Researcher: The target is a PilZ domain-containing protein from Bacillaceae: MGDRRYKRNEAFRYDFGKPLNCEYRQIKVVHDNIEIKSAPNAGEILNISPNGLQLSSEKGNRNLKNGEKVEFTFTLATEPFVMIGEVVWEKNEFHSTLYGVKFLTLGMEKAIVDDLKKFAKNQLKK

The starting nanobody, numbered sequentially, is: QVQLQESGGGLVQAGGSLRLSCAASGRNLGLNVRGWFRQAPGKEREFVTAIVWYDDSTNYADSVKGRFTISRDNAKNTAYLQMNSLKPEDTAVYYCAGLKGVFSTSPESYDYWGQGTQVTVSS

Backbone model:
Amino acid sequence: MGDRRYKRNEAFRYDFGKPLNCEYRQIKVVHDNIEIKSAPNAGEILNISPNGLQLSSEKGNRNLKNGEKVEFTFTLATEPFVMIGEVVWEKNEFHSTLYGVKFLTLGMEKAIVDDLKKFAKNQLKK
Amino acid sequence: QVQLQESGGGLVQAGGSLRLSCAASGRNLGLNVRGWFRQAPGKEREFVTAIVWYDDSTNYADSVKGRFTISRDNAKNTAYLQMNSLKPEDTAVYYCAGLKGVFSTSPESYDYWGQGTQVTVSS
């Protein structure tokens, strides 16, 4: 299972036993702060915290680069999240590429924690 | 849910100034873009300005560049629109708007709207 708990004043990281499906889109800034989004890519979230996530993407997908902004859409327990993040590392694997992502979107930390608690409860009910 | 509340509208003479505020409240305040649109009678709602909340980058409609300034106070979850050198053509209902995705000038991209505040500029 992964790291599921932390003290009230510390962030925690939830490891998904079965990776969580998501969509992600690359964001390009062209001129005058105009932003263009790529077509959606399917990805998997391996773990998440209030501050970021680890993305696994199949080798057929477009490669992300360090510093690139990415929009993520995913659902934990209730309504979909839309989060903007920045890629901070990558690691090549045999069938996939892993990416570390820090969140840029402000003000979502409590929402993520609350939904992860609900998600974890639901996983224990089987 | 996110709620947006505008304030600061009113009547002002041409050449004057007004400052609009847009306070966001509610749960899950992940509005990555916040800004203003305006609508004059008989016209379509048009883009005025927006700010990208996490990096302060801004965009302005050509008709307001140099006269209007958008800013934010993240601690108060409030955006501000300073409107200077107002013209009769600026008369409209001004709507605060927000979206969770990336910047857009299209009103159809914005999911969250305030109630609107009237700005009237007399000659």
């Amino acid at each position: 299972m992964g790291d599921r708990r932390y003290k009230r004043n510390e962030a925690f990281r939830y490891d998904f036993g079965k990776p969580l499906n998501c969509e992600y889109r690359q964001i390009k800034v062209v001129h005058d702060n105009i932003e263009i989004k790529s077509a959606p890519n399917a990805g998997e979230i391996l773990n998440i915290s209030p501050n970021g996530l680890q993305l696994s993407s199949e080798k057929g997908n477009r490669n992300l680069k360090n510093g690139e902004k990415v929009e993520f859409t995913f659902t934990l327990a209730t309504e979909p999240f839309v989060m903007i993040g920045e890629v901070v590392w990558e690691k090549n694997e045999f069938h996939s590429t892993l990416y570390g992502v820090k969140f840029l979107t402000l003000g979502m930390e409590k929402a993520i924690v609350d939904d992860l608690k609900k998600f974890a409860k639901n996983q224990l009910k089987k | 849910q996110v709620q947006l509340q505008e304030s600061g509208g009113g009547l002002v003479q041409a050449g004057g100034s007004l400052r609009l505020s847009c306070a966001a409240s509610g749960r899950n305040l992940g509005l990555n873009v916040r800004g203003w649109f305006r609508q004059a009678p008989g016209k379509e709602r048009e883009f005025v300005t927006a700010i990208v909340w996490y990096d302060d980058s801004t965009n302005y409609a050509d008709s307001v560049k140099g006269r209007f300034t958008i800013s934010r106070d993240n601690a108060k979850n409030t955006a501000y629109l300073q409107m200077n050198s107002l013209k009769p053509e600026d008369t409209a209902v001004y709507y605060c708007a927000g979206l969770k995705g990336v910047f857009s000038t299209s009103p159809e991209s914005y999911d969250y709207w305030g109630q609107g505040t009237q700005v009237t500029v007399s000659s």

Modeller: All structures and changes in binding here are computed predictions, not measurements.

Researcher: The first trial is N28T in CDR1, where the asparagine rests against target M108 and A111. What happens?

Modeller: Predicted binding is far weaker, so the starting design remains the reference, our best so far. No reliable pose emerges to explain the loss.

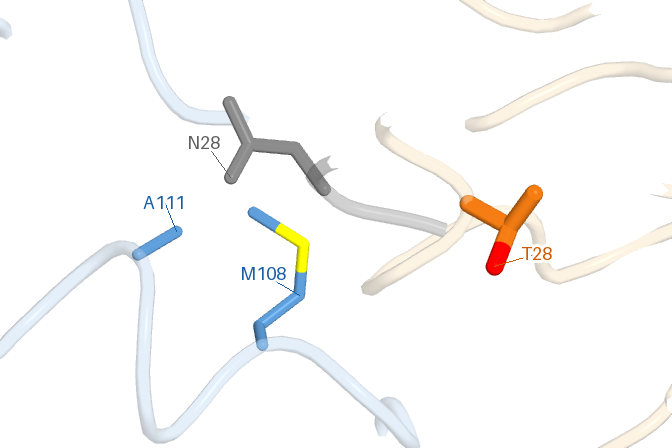
N28T beside target M108 and A111, on the earlier pose, with the old side chain gray, the new orange and the target blue. Dashes in these pictures mark polar contacts in a single prediction; the description keeps to bonds found in a majority of the models.

Researcher: What about N32R with S57M? Binder N32 hydrogen-bonds to target T105 and contacts I84, while CDR2's S57 grazes target N33.

Modeller: The pair greatly weakens predicted binding and leaves the pose uncertain. Arginine may be too large for the asparagine's site, but neither substitution is tested alone.

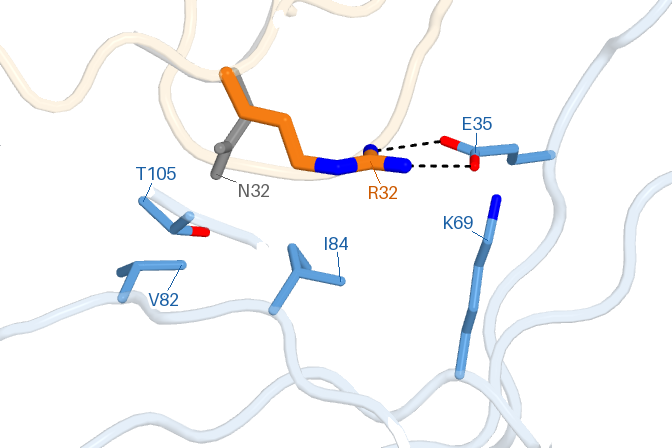
N32R among target E35, K69, V82, I84 and T105.

Researcher: And T58Y, where the CDR2 threonine only brushes target N33?

Modeller: Predicted binding is essentially unchanged, and the reference stays. The new residue's backbone hydrogen-bonds to target N33, binder Y54 bonds to target K69, and binder F103 meets target E35. Extra contacts need not bring a gain.

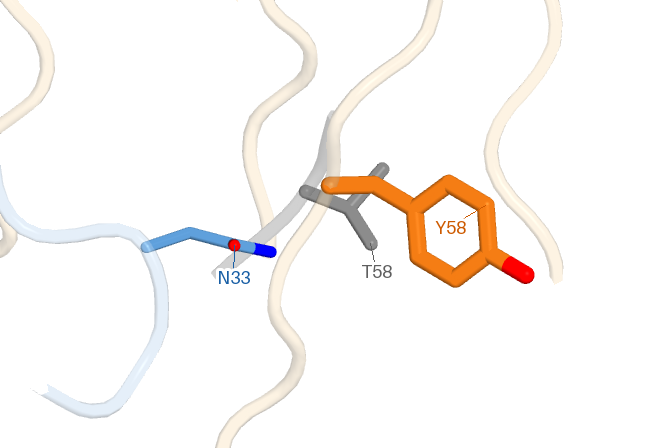
T58Y beside target N33.

Researcher: Next come G30S and K100F. CDR1's G30 skims target T105, L106 and M108, and CDR3's K100 lies against target V82.

Modeller: Modelled binding is much weaker. Without a dependable pose, I cannot tell which substitution is responsible.

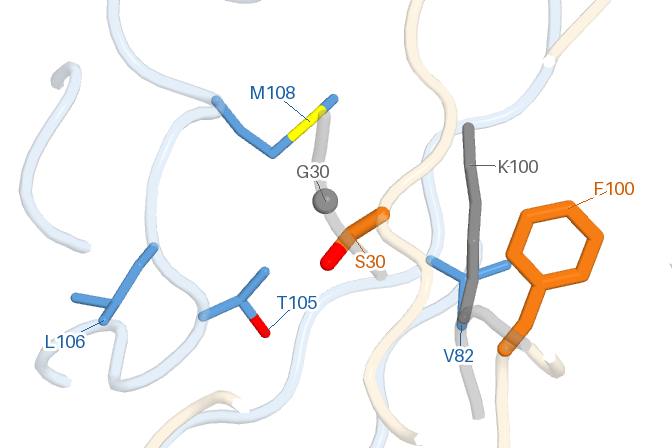
G30S and K100F with target V82, T105, L106 and M108.

Researcher: How do G30Q and K100L fare at those same sites?

Modeller: They also give far weaker predicted binding. The glutamine contacts target T105 and M108 and bonds to L106's backbone, while the leucine still meets V82. However, the pose shifts, separating binder N28 from target M108 and binder V102 from target K37. Both pairs remove the glycine and the lysine, so either could matter.

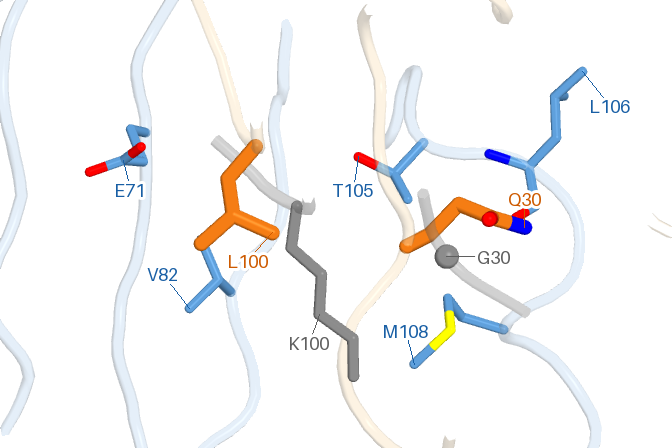
G30Q and K100L with target E71, V82, T105, L106 and M108.

Researcher: D56S replaces a CDR2 aspartate with no lasting target contact. Does it matter?

Modeller: Predicted binding stays about level, so it is not kept. Serine finds no steady partner either, though binder Y54 gains a hydrogen bond to target K69.

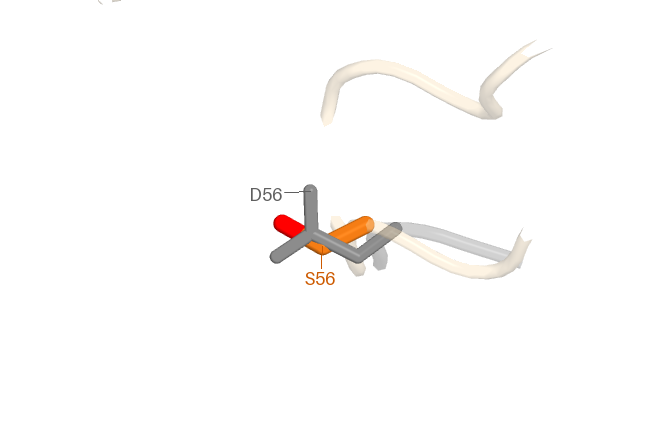
D56S, with no target residue near enough to draw.

Researcher: What of N32Q with S57A, changing the residues by target I84 and T105, and by target N33?

Modeller: Binding is predicted to be weaker. Glutamine keeps the asparagine's contacts and adds a hydrogen bond to target V82's backbone, and alanine meets target N33. Yet binder N28 loses target M108, so the longer side chain may displace CDR1, though alanine could contribute.

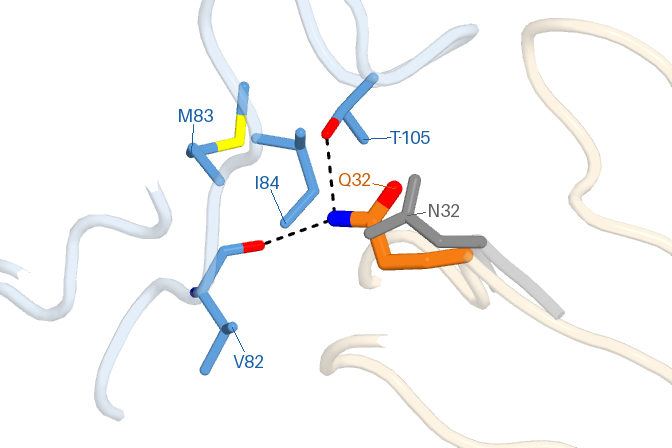
N32Q with target V82, M83, I84 and T105.

Researcher: N28L returns to the asparagine against target M108 and A111. What follows?

Modeller: Predicted binding is stronger, and this becomes the reference. Leucine lies against target E79 and M108, and binder R27 gains a salt bridge to target D115. A nonpolar side chain plausibly suits the methionine, whereas threonine is shorter and more polar.

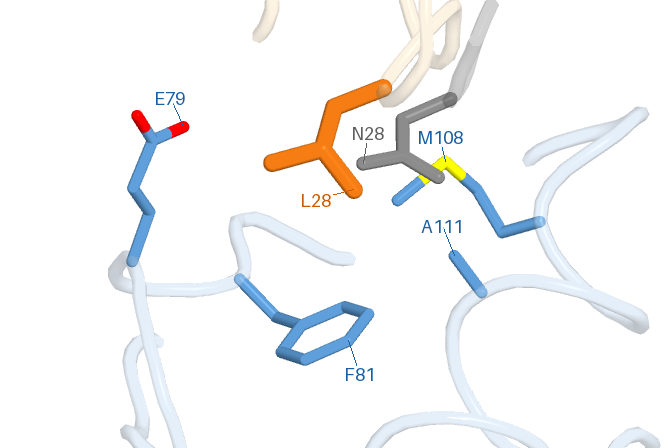
N28L with target E79, F81, M108 and A111.

Researcher: Now take L29F with N59H. CDR1's L29 lightly touches target L106 and M108, as CDR2's N59 does target D32 and N33.

Modeller: Together they weaken predicted binding sharply. No trustworthy pose results, so contacts offer no explanation.

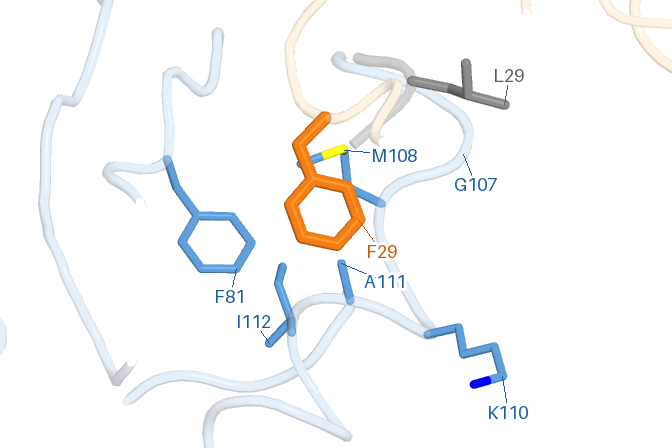
L29F on the earlier pose, near target F81, G107, M108 and A111.

Researcher: And F103L, in CDR3, where phenylalanine leans on target I34?

Modeller: This strengthens predicted binding and joins N28L in the reference. Leucine retains target I34, and its backbone hydrogen-bonds with target E35, including backbone to backbone. Binder S57 also settles against target N33, and binder T105 against target I34. The smaller side chain probably lets the loop approach this strand.

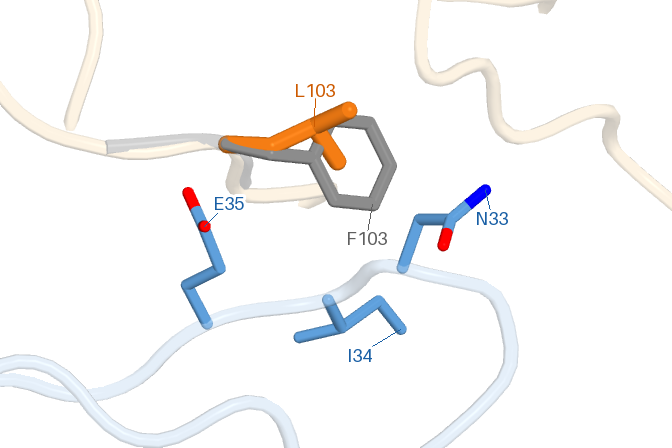
F103L with target N33, I34 and E35.

Researcher: G101R changes a CDR3 glycine that scarcely reaches target K37, E71 and I84. What is the result?

Modeller: Modelled binding is weaker. Arginine forms a salt bridge with target E71 and contacts V82, but sits near the like-charged K37. Binder K100 loses target V82, and binder L103 loses its backbone pairing with target E35. Repulsion and crowding may outweigh the salt bridge.

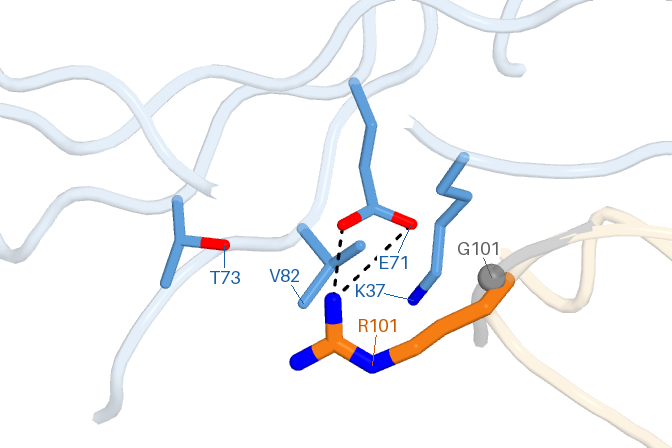
G101R with target K37, E71, T73 and V82.

Researcher: Consider L29V with Y54R. Binder L29 now contacts target E79 and F81 and pairs with V82's backbone. CDR2's Y54 hydrogen-bonds to target K69 and lies against it, I84, L104 and L106.

Modeller: Predicted binding becomes far weaker. Valine retains only target F81. Arginine keeps target I84 and L104 and forms a salt bridge with E35, but approaches the positive K69. Binder N32 loses target I84 and T105, suggesting the disruption spreads.

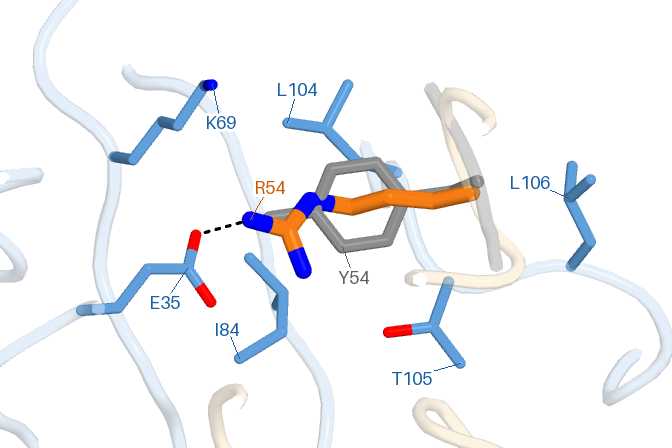
Y54R with target E35, K69, I84, L104, T105 and L106.

Researcher: Suppose Y54R comes instead with L103M, replacing the leucine at target I34 and E35?

Modeller: Again, predicted binding is much weaker. Methionine preserves the backbone bonds and contacts target N33, I34 and E35. Arginine again pairs with target E35, and binder N32 loses the same contacts. That repetition points to Y54R without isolating it: tyrosine probably fits this largely nonpolar patch better.

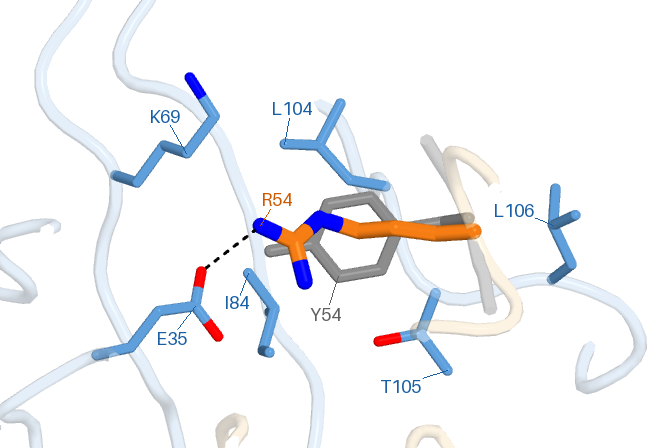
Y54R amid target E35, K69, I84 and L104 to L106.

Researcher: What about V52I and S57K in CDR2? The valine grazes target E35, and the serine rests on target N33.

Modeller: The pair gives stronger predicted binding, and both enter the reference. Isoleucine brushes target N33 and E35, lysine stays against N33, and binder N59 gains contact with target I34. CDR2 may sit more snugly, but these modest changes do not reveal which substitution helps.

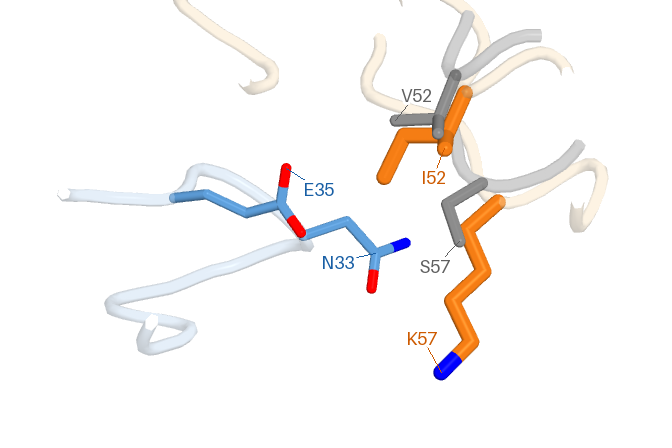
S57K and V52I with target N33 and E35.

Researcher: Then L28A with L103Y? Binder L28 now only skims target M108, while binder L103 holds target I34 and E35.

Modeller: Binding is expected to be far weaker. Alanine has no steady contact. Tyrosine meets target N33 and I34 and keeps a bond to E35, but loses the backbone pairing. Binder N59 releases target D32 and I34, and binder V102 releases target E35. As with phenylalanine, a ring may hinder close approach, though shortening residue 28 could also cost.

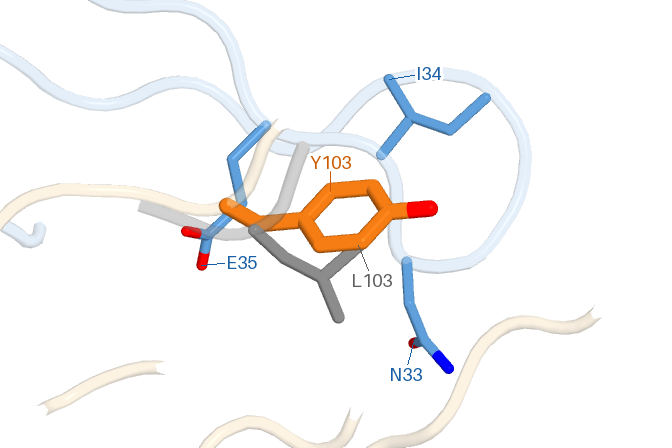
L103Y with target N33, I34 and E35.

Researcher: How about L29F with G30R? Binder L29 now brushes target E79, V82 and M108, and binder G30 brushes target T105 and M108.

Modeller: Predicted binding weakens. Phenylalanine meets target G107, while arginine contacts target M108 and forms a salt bridge with E79. These gains do not explain the loss, though glycine's flexibility may matter.

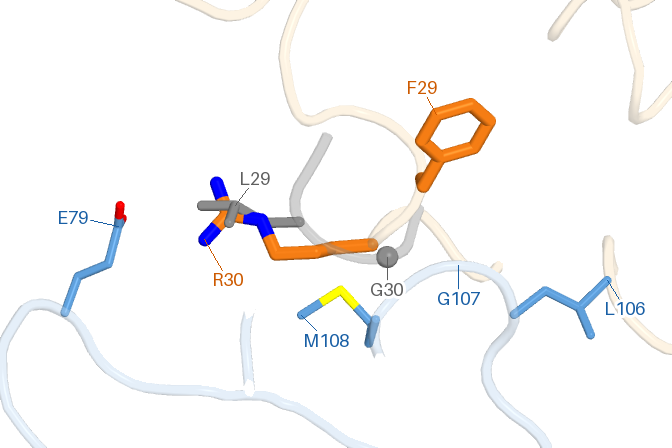
L29F and G30R near target E79, L106, G107 and M108, with the old binder overlaid on the new pose.

Researcher: And L29G alone, removing that lightly touching leucine side chain?

Modeller: The prediction is weaker binding. Glycine skims target L106 to M108, binder G30 pairs with target L106's backbone, and binder K65 forms a salt bridge with target D32. But binder N32, W53 and K100 lose target I84, L106 and V82, respectively. Leucine may help position the loops.

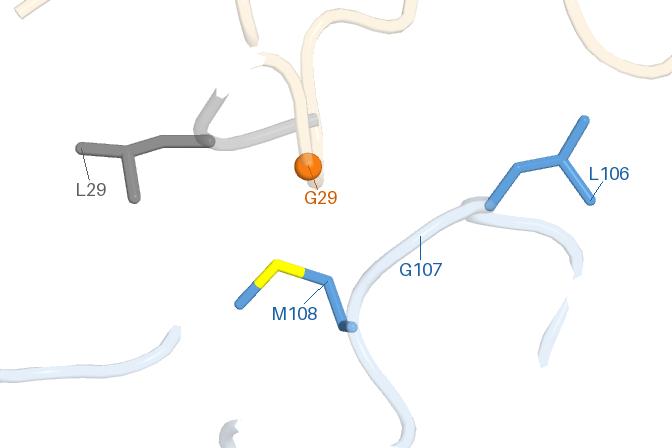
L29G near target L106, G107 and M108, with the old binder overlaid on the new pose.

Researcher: Which design is best overall?

Modeller: The one carrying N28L, V52I, S57K and F103L, with a confidently modelled interface and far stronger predicted binding than the start: QVQLQESGGGLVQAGGSLRLSCAASGRLLGLNVRGWFRQAPGKEREFVTAIIWYDDKTNYADSVKGRFTISRDNAKNTAYLQMNSLKPEDTAVYYCAGLKGVLSTSPESYDYWGQGTQVTVSS

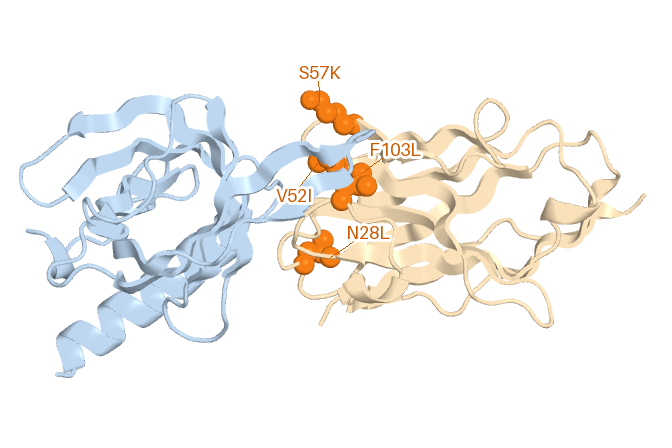
The final complex, with the target pale blue, the binder pale orange and substituted side chains as orange spheres.

Researcher: What does this target want from a binder?

Modeller: The predictions favor aromatic W53 and Y54 over the target's I84, L104 and L106 patch, with the binder's small, polar N32 bonding to target T105. Along target D32 to K37, they favor binder N59, nonpolar V102, the I52 and K57 pair, and leucine at 103, whose backbone pairs with target E35. Leucine is also preferred at binder 28 and 29, and the binder's long K100 stays against target V82.

They disfavor threonine at binder 28, glycine at 29 and arginine at 101. Less certainly, since the evidence includes paired substitutions, they argue against replacing G30, enlarging N32, arginine at 54 and rings at 103. A new salt bridge appears a poor trade when it disturbs existing packing or backbone bonds.